The starting design is a 64-residue minibinder that sits against a run of strands near the C-terminal end of its target, dihydrofolate reductase. The structures and outcomes described here are all computed predictions, and none rests on a binding measurement.

Target: MKLALIAAIGDGGAIGYKGQMPWKCSNDLKHFKQVTSADDAALVMGRRTWDSLPEPKLPGRVCVVLTSQPITGRCLSASNFDDAIKMIEGLGLKKTFIIGGSLLFNEYYEKCDELYLTYIEAPIENADTFFNPIIKPQVWRAIESTIHTDCQITRWVKR

Starting design: MKTITVTVKLDTNEARIEEKDRWLPLAQDGENQKFKQDGKTYRLKPEPESKDGNIAVFTAVEIN

The binder's Q28, in its third strand, and K36, in its fourth, pair backbone to backbone with the target's A142, S145 and I147. Q28 also hydrogen-bonds to the target's R141 and R159, while A27 lies against I143 and E144. The binder's I17, L24, F35 and Q37 gather around the target's I147. In a binder loop, R22 touches the target's E121, and P25 rests on T154 and W156. Each variant is made from the best design so far, the incumbent, and compared with it.

What does F35→Y do in the binder's fourth strand?

It is disfavored by the calculation. F35 rests on the target's I147, whereas the tyrosine variant has no reliable modelled placement. The added hydroxyl may be poorly accommodated beside that hydrophobic side chain.

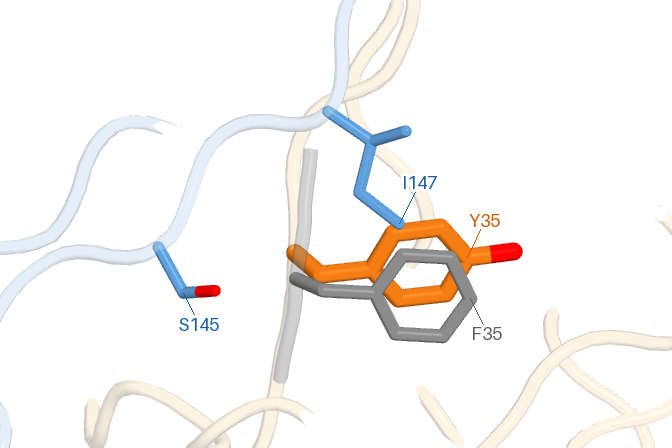
F35→Y near the target's S145 and I147, with the old side chain gray, the new one orange and target residues blue. In every panel, a dashed line is a polar contact in that particular model; some don't hold up in repeat predictions, and the text doesn't count them.

How does N13→Q, in the second strand, fare?

The modelled interface improves, and this variant becomes the incumbent. Neither amide keeps steady contact with the target. Elsewhere, the binder's K20 gains a salt bridge to the target's E121, and the backbone of P25 gains a hydrogen bond to Q152. The effect seems indirect, and the contacts do not show how it arises.

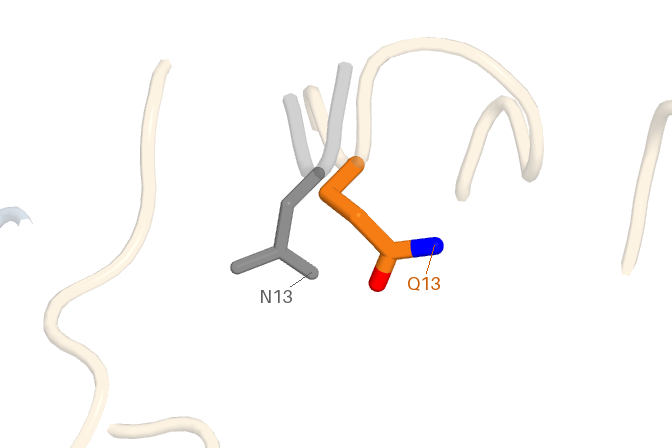
N13→Q, with no target residue close enough to be drawn.

What happens when Q28→M and Q37→I are made together?

The variant is less likely to bind, by the model. Q28 lies against the target's R141 and bonds through its backbone to R141 and A142, while Q37 touches I147. With both polar side chains turned hydrophobic, the binder cannot be placed with confidence. Either change could be responsible.

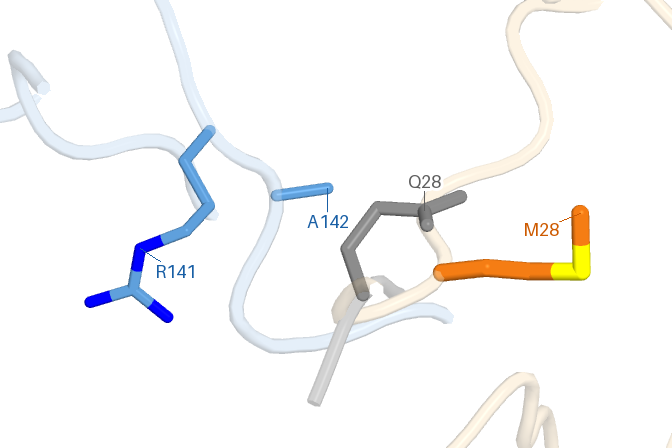
Q28→M near the target's R141 and A142.

What comes of A27→I in the third strand?

It is predicted to be very harmful. Alanine's methyl group fits against the target's I143 and E144, and the isoleucine variant finds no convincing position. A branched side chain probably needs more room than there is so close to the paired backbones.

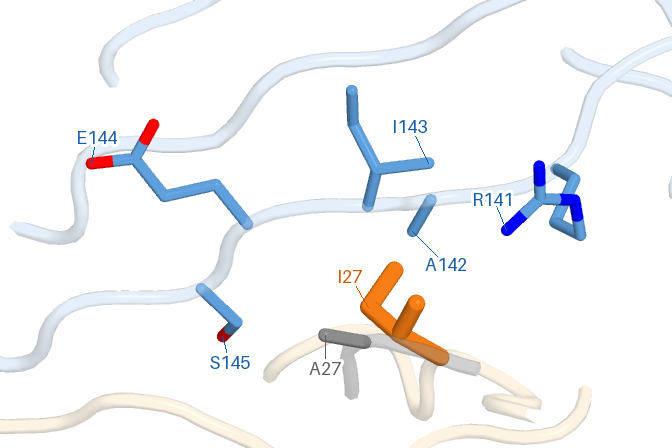
A27→I laid onto the earlier design's pose, with the target's R141, A142, I143, E144 and S145.

What is the effect of Q28→L on its own?

The modelled interaction gets weaker. Glutamine's contacts with the target's R141 and A142 give way to an uncertain placement. Leucine cannot hydrogen-bond through its side chain, so it is plausibly a poor neighbor for the target's R141 and R159.

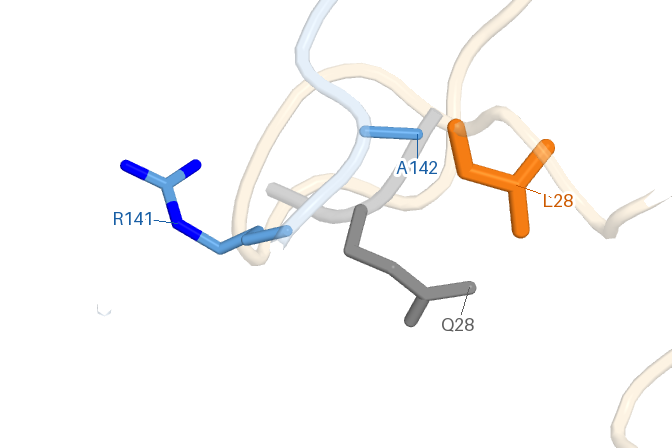
Q28→L laid onto the earlier design's pose, with the target's R141 and A142.

And Q28→E at the same position?

The calculation strongly favors it, and it joins N13→Q in the incumbent. Glutamate still lies against the target's R141 and keeps the backbone pairing with A142. It drops the backbone bond to R141 but forms a salt bridge with R159. A negative charge on a side chain of nearly the same shape appears to suit this pair of arginines. Elsewhere, the binder's L24 reaches the target's Y119, while P25 loses its bond to S145 and its packing against Q152.

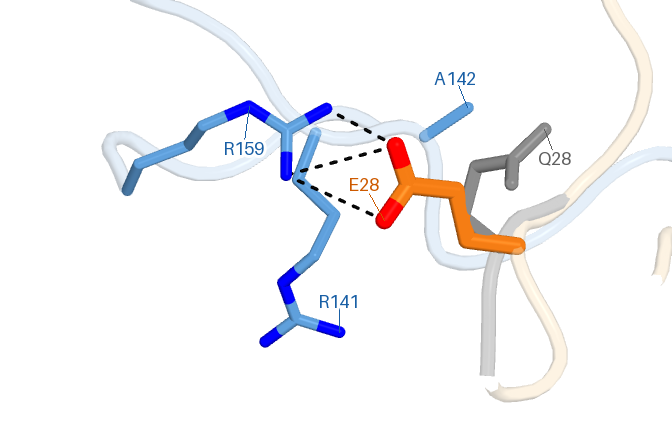
Q28→E with the target's R141, A142 and R159.

How does A27→I behave with E28 beside it?

The modelled interface deteriorates sharply. This time the binder can be placed, and isoleucine touches the target's S145 as well as alanine's partners, I143 and E144. The binder's P25 picks up contacts with A142, S145 and T154, but L24 leaves Y119 and F35 leaves S145. The extra bulk seems to shift the binder, a reminder that added contacts need not mean a better fit.

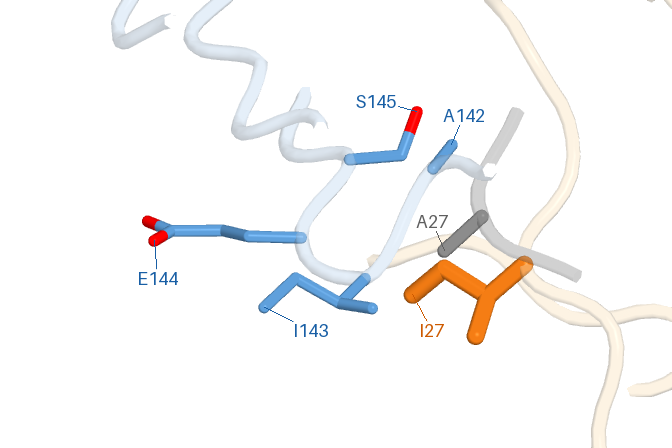
A27→I with the target's A142, I143, E144 and S145.

What does Q37→H do in the fourth strand?

It is predicted to be harmless, with no clear gain, so the incumbent keeps Q37. Glutamine lies against the target's I147, and histidine hydrogen-bonds to that residue's backbone instead. The two kinds of contact appear to be worth about the same here.

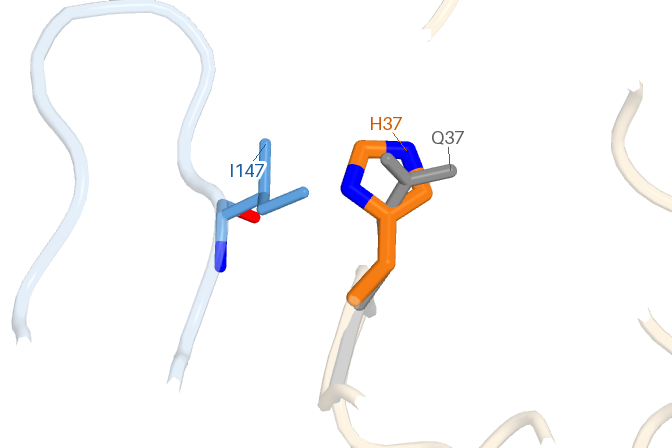
Q37→H with the target's I147.

What follows from reversing a charge with E28→R?

The model makes this variant far less likely to bind. Glutamate touches the target's R141, pairs with A142 and forms a salt bridge to R159, but with arginine no dependable arrangement emerges. The likely reason is that a positive charge gives up the bridge and is repelled by both target arginines.

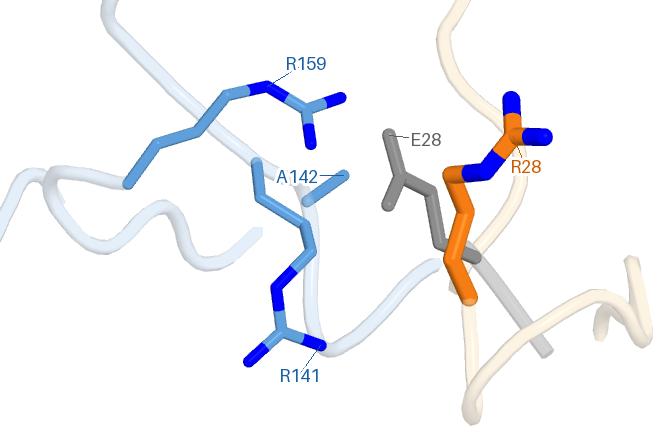
E28→R near the target's R141, A142 and R159.

How does R22→K, in the binder's loop, turn out?

The calculation disfavors it. In the incumbent, R22 lies against the target's Y119, hydrogen-bonds to the backbone of I120 and forms a salt bridge with E121. Lysine trades these for a salt bridge to D11. The binder's K20 also loses its bond to the backbone of T149 and L24 leaves Y119, although P25 regains contacts with S145 and Q152. Charge alone seems insufficient: arginine's broad, flat tip can engage several partners at once.

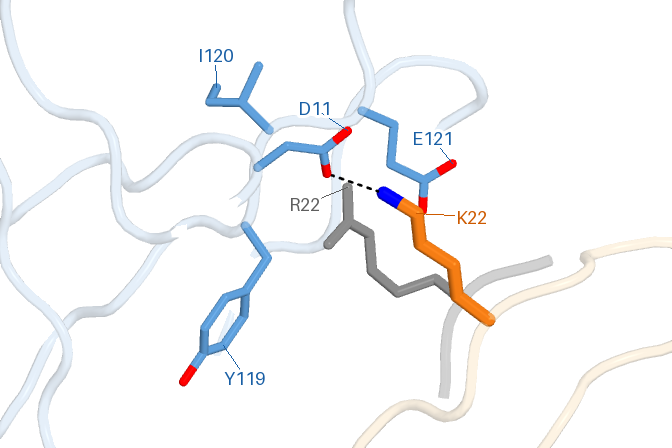
R22→K with the target's D11, Y119, I120 and E121.

What if R22→K is combined with E28→Q?

The modelled interaction gets much weaker, and the binder's position becomes uncertain. The changes remove the arginine that holds the target's Y119, I120 and E121 and the glutamate that pairs with R159. Each replacement has already proved the poorer choice in a separate comparison, so both probably contribute.

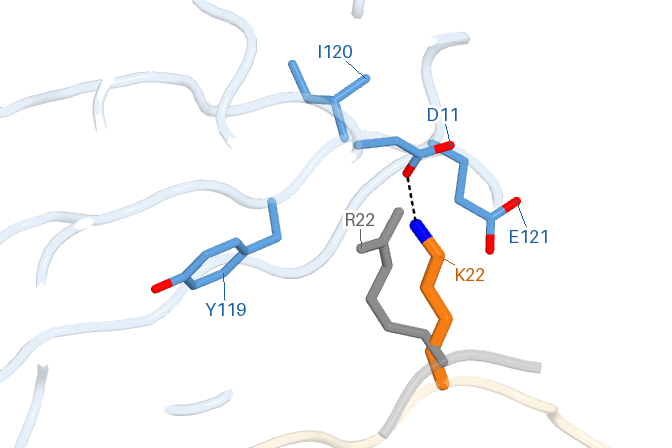
R22→K near the target's D11, Y119, I120 and E121.

What about R22→Q together with E28→R?

This pair is strongly disfavored by the calculation, which yields no trustworthy complex. Glutamine has no charge to offer the target's E121, and arginine puts a like charge near R159. Since E28→R is very damaging alone, the result says little about glutamine at position 22.

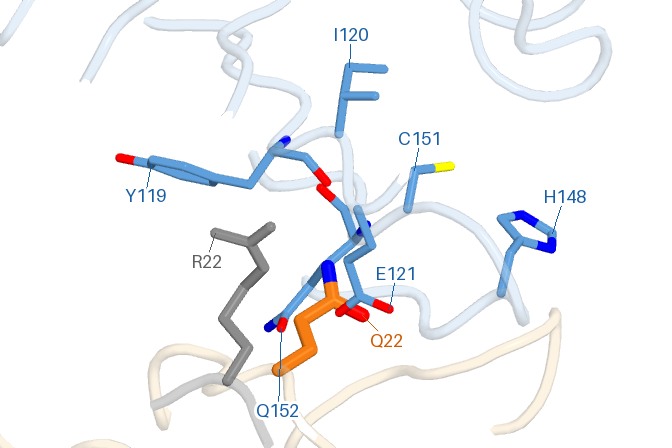
R22→Q laid onto the earlier design's pose, with the target's Y119, I120, E121, H148, C151 and Q152.

How do L24→V and E28→K fare as a pair?

They are predicted to be very harmful, and the binder's placement is again unresolved. The loop residue L24 touches the target's Y119 and Q152, which the shorter valine may not reach. Lysine replaces the partner of R159 with a positive charge, as arginine does. That reversal could account for the result, but neither change is tested alone.

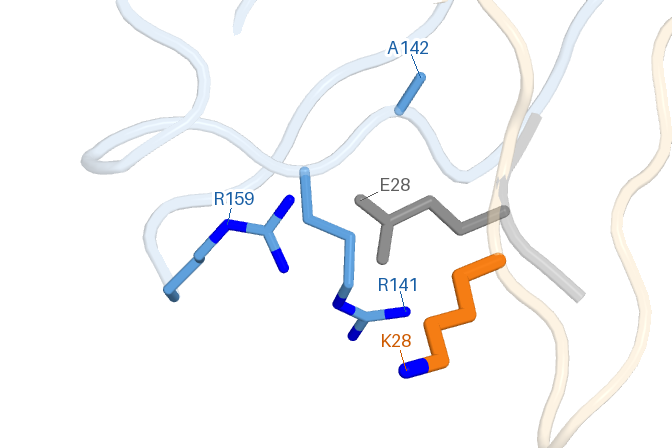
E28→K laid onto the earlier design's pose, with the target's R141, A142 and R159.

What results from introducing rings with A27→H and Q37→W?

The variant is much less likely to bind, by the model. A27 fits against the target's I143 and E144, and Q37 against I147, but the variant settles into no credible position. Crowding at position 27 would agree with the isoleucine results, though tryptophan's share cannot be separated out.

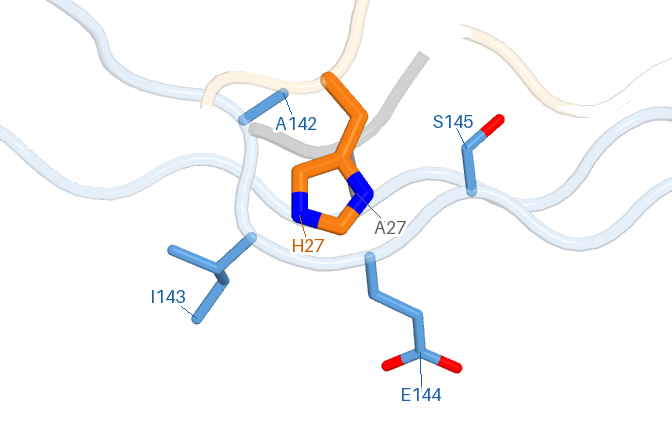
A27→H near the target's A142, I143, E144 and S145.

What does the long, flexible side chain of A27→R do?

The calculation heavily disfavors it. Arginine might in principle pair with the target's E144, yet alanine's close fit against I143 and E144 is replaced by no reliable placement at all. With branched, ring-shaped and charged replacements all faring badly, size is the simplest explanation.

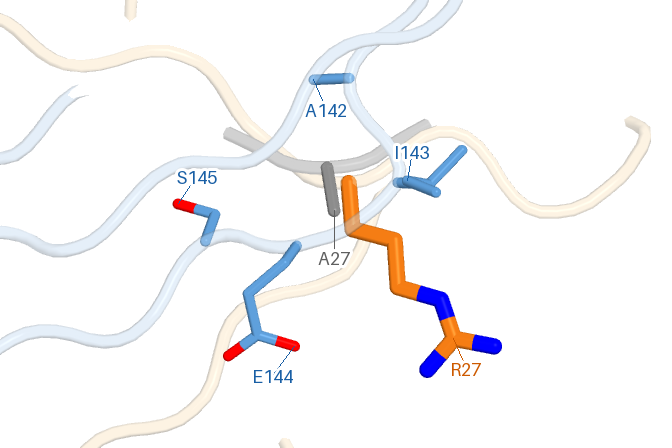
A27→R near the target's A142, I143, E144 and S145.

How does the strand pairing respond to K36→L?

The modelled interface is essentially unchanged, and the incumbent keeps K36. Like lysine, leucine bonds backbone to backbone with the target's S145 and I147 and lies against T146. These bonds need no particular side chain, which probably explains why the charge is dispensable.

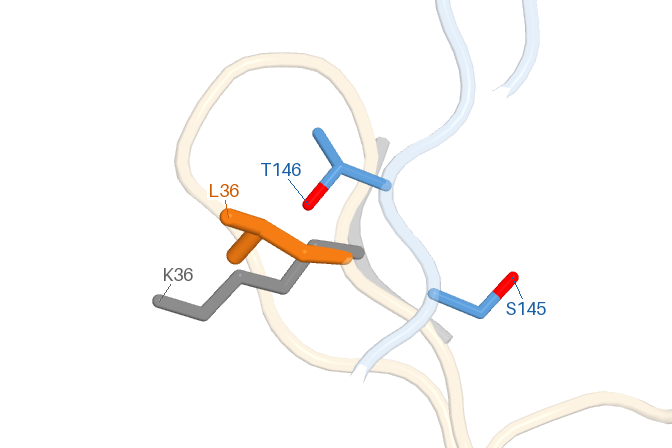
K36→L with the target's S145 and T146.

What about K34→E, further back along the same strand?

The modelled interaction gets weaker. Both lysine and glutamate only graze the target's S145, so local contacts do not explain the result. Elsewhere, the binder's K20 and R22 lose their bonds to the backbones of T149 and I120, and L24 leaves Y119, while P25 and E28 gain backbone bonds to S145 and R141. The charge reversal may alter how the whole binder sits.

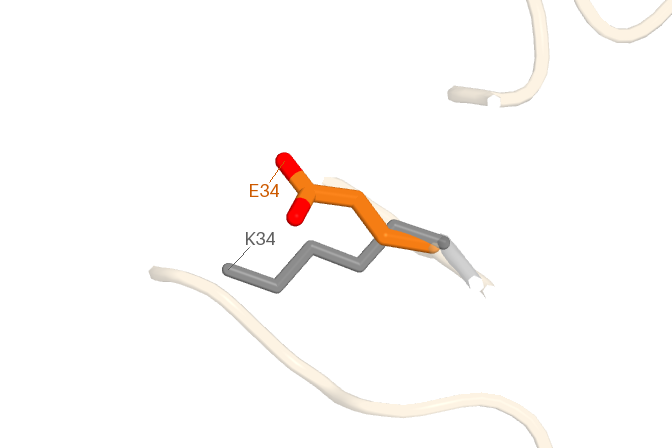
K34→E, with no target residue close enough to be drawn.

What happens with P25→I in the loop and K36→R in the fourth strand?

The modelled interface improves, and both changes enter the incumbent. Isoleucine keeps proline's contact with the target's W156 and adds a backbone hydrogen bond to Q152. R36 repeats lysine's pairing with S145 and I147 and its contact with T146. Meanwhile, the binder's R22 loses its bond to the backbone of I120, and L24 leaves Y119. Replacing proline may free the loop's backbone while keeping a hydrophobic partner for W156, but neither change can be credited separately.

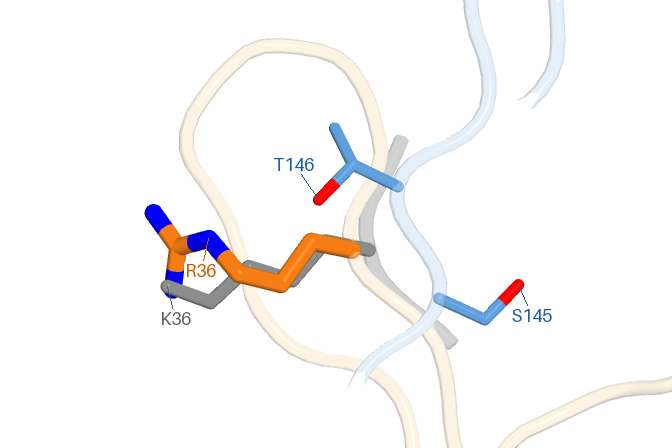
K36→R with the target's S145 and T146.

That variant is the best design overall. It carries N13→Q, P25→I, Q28→E and K36→R, has a confidently modelled interface, and is predicted to be far more likely to bind than the starting design.

Final design: MKTITVTVKLDTQEARIEEKDRWLILAEDGENQKFRQDGKTYRLKPEPESKDGNIAVFTAVEIN

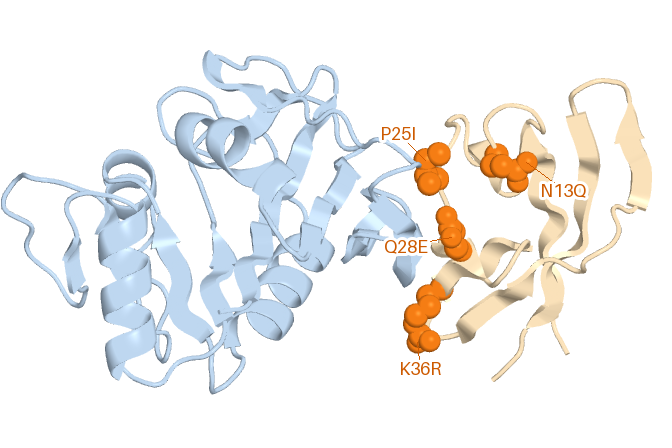
The whole final complex, with the target pale blue, the binder pale orange and the side chains that differ from the start as orange spheres.

What does this target want from a binder?

The predictions favor backbone pairing along the target's exposed strand, from binder position 28 to A142 and from position 36 to S145 and I147. Position 36 accepts lysine, leucine or arginine. Position 28 is more selective and does best with glutamate, which meets the target's R141 and R159. Next door, position 27 does best with the small alanine against I143 and E144.

The target's I147 is covered by the binder's I17, K20, F35 and Q37, with phenylalanine preferred to tyrosine at 35 and histidine tolerated at 37. In the loop, the favored design uses positive side chains, K20 toward the target's E121 and R22 toward D11 and E121, and hydrophobic ones, L24 on Q152 and I25 on W156. Positions with little or no contact also matter, with glutamine preferred at 13 and lysine over glutamate at 34. The predictions argue against bulk at 27, a positive or hydrophobic side chain at 28, and exchanging the arginine at 22 for lysine.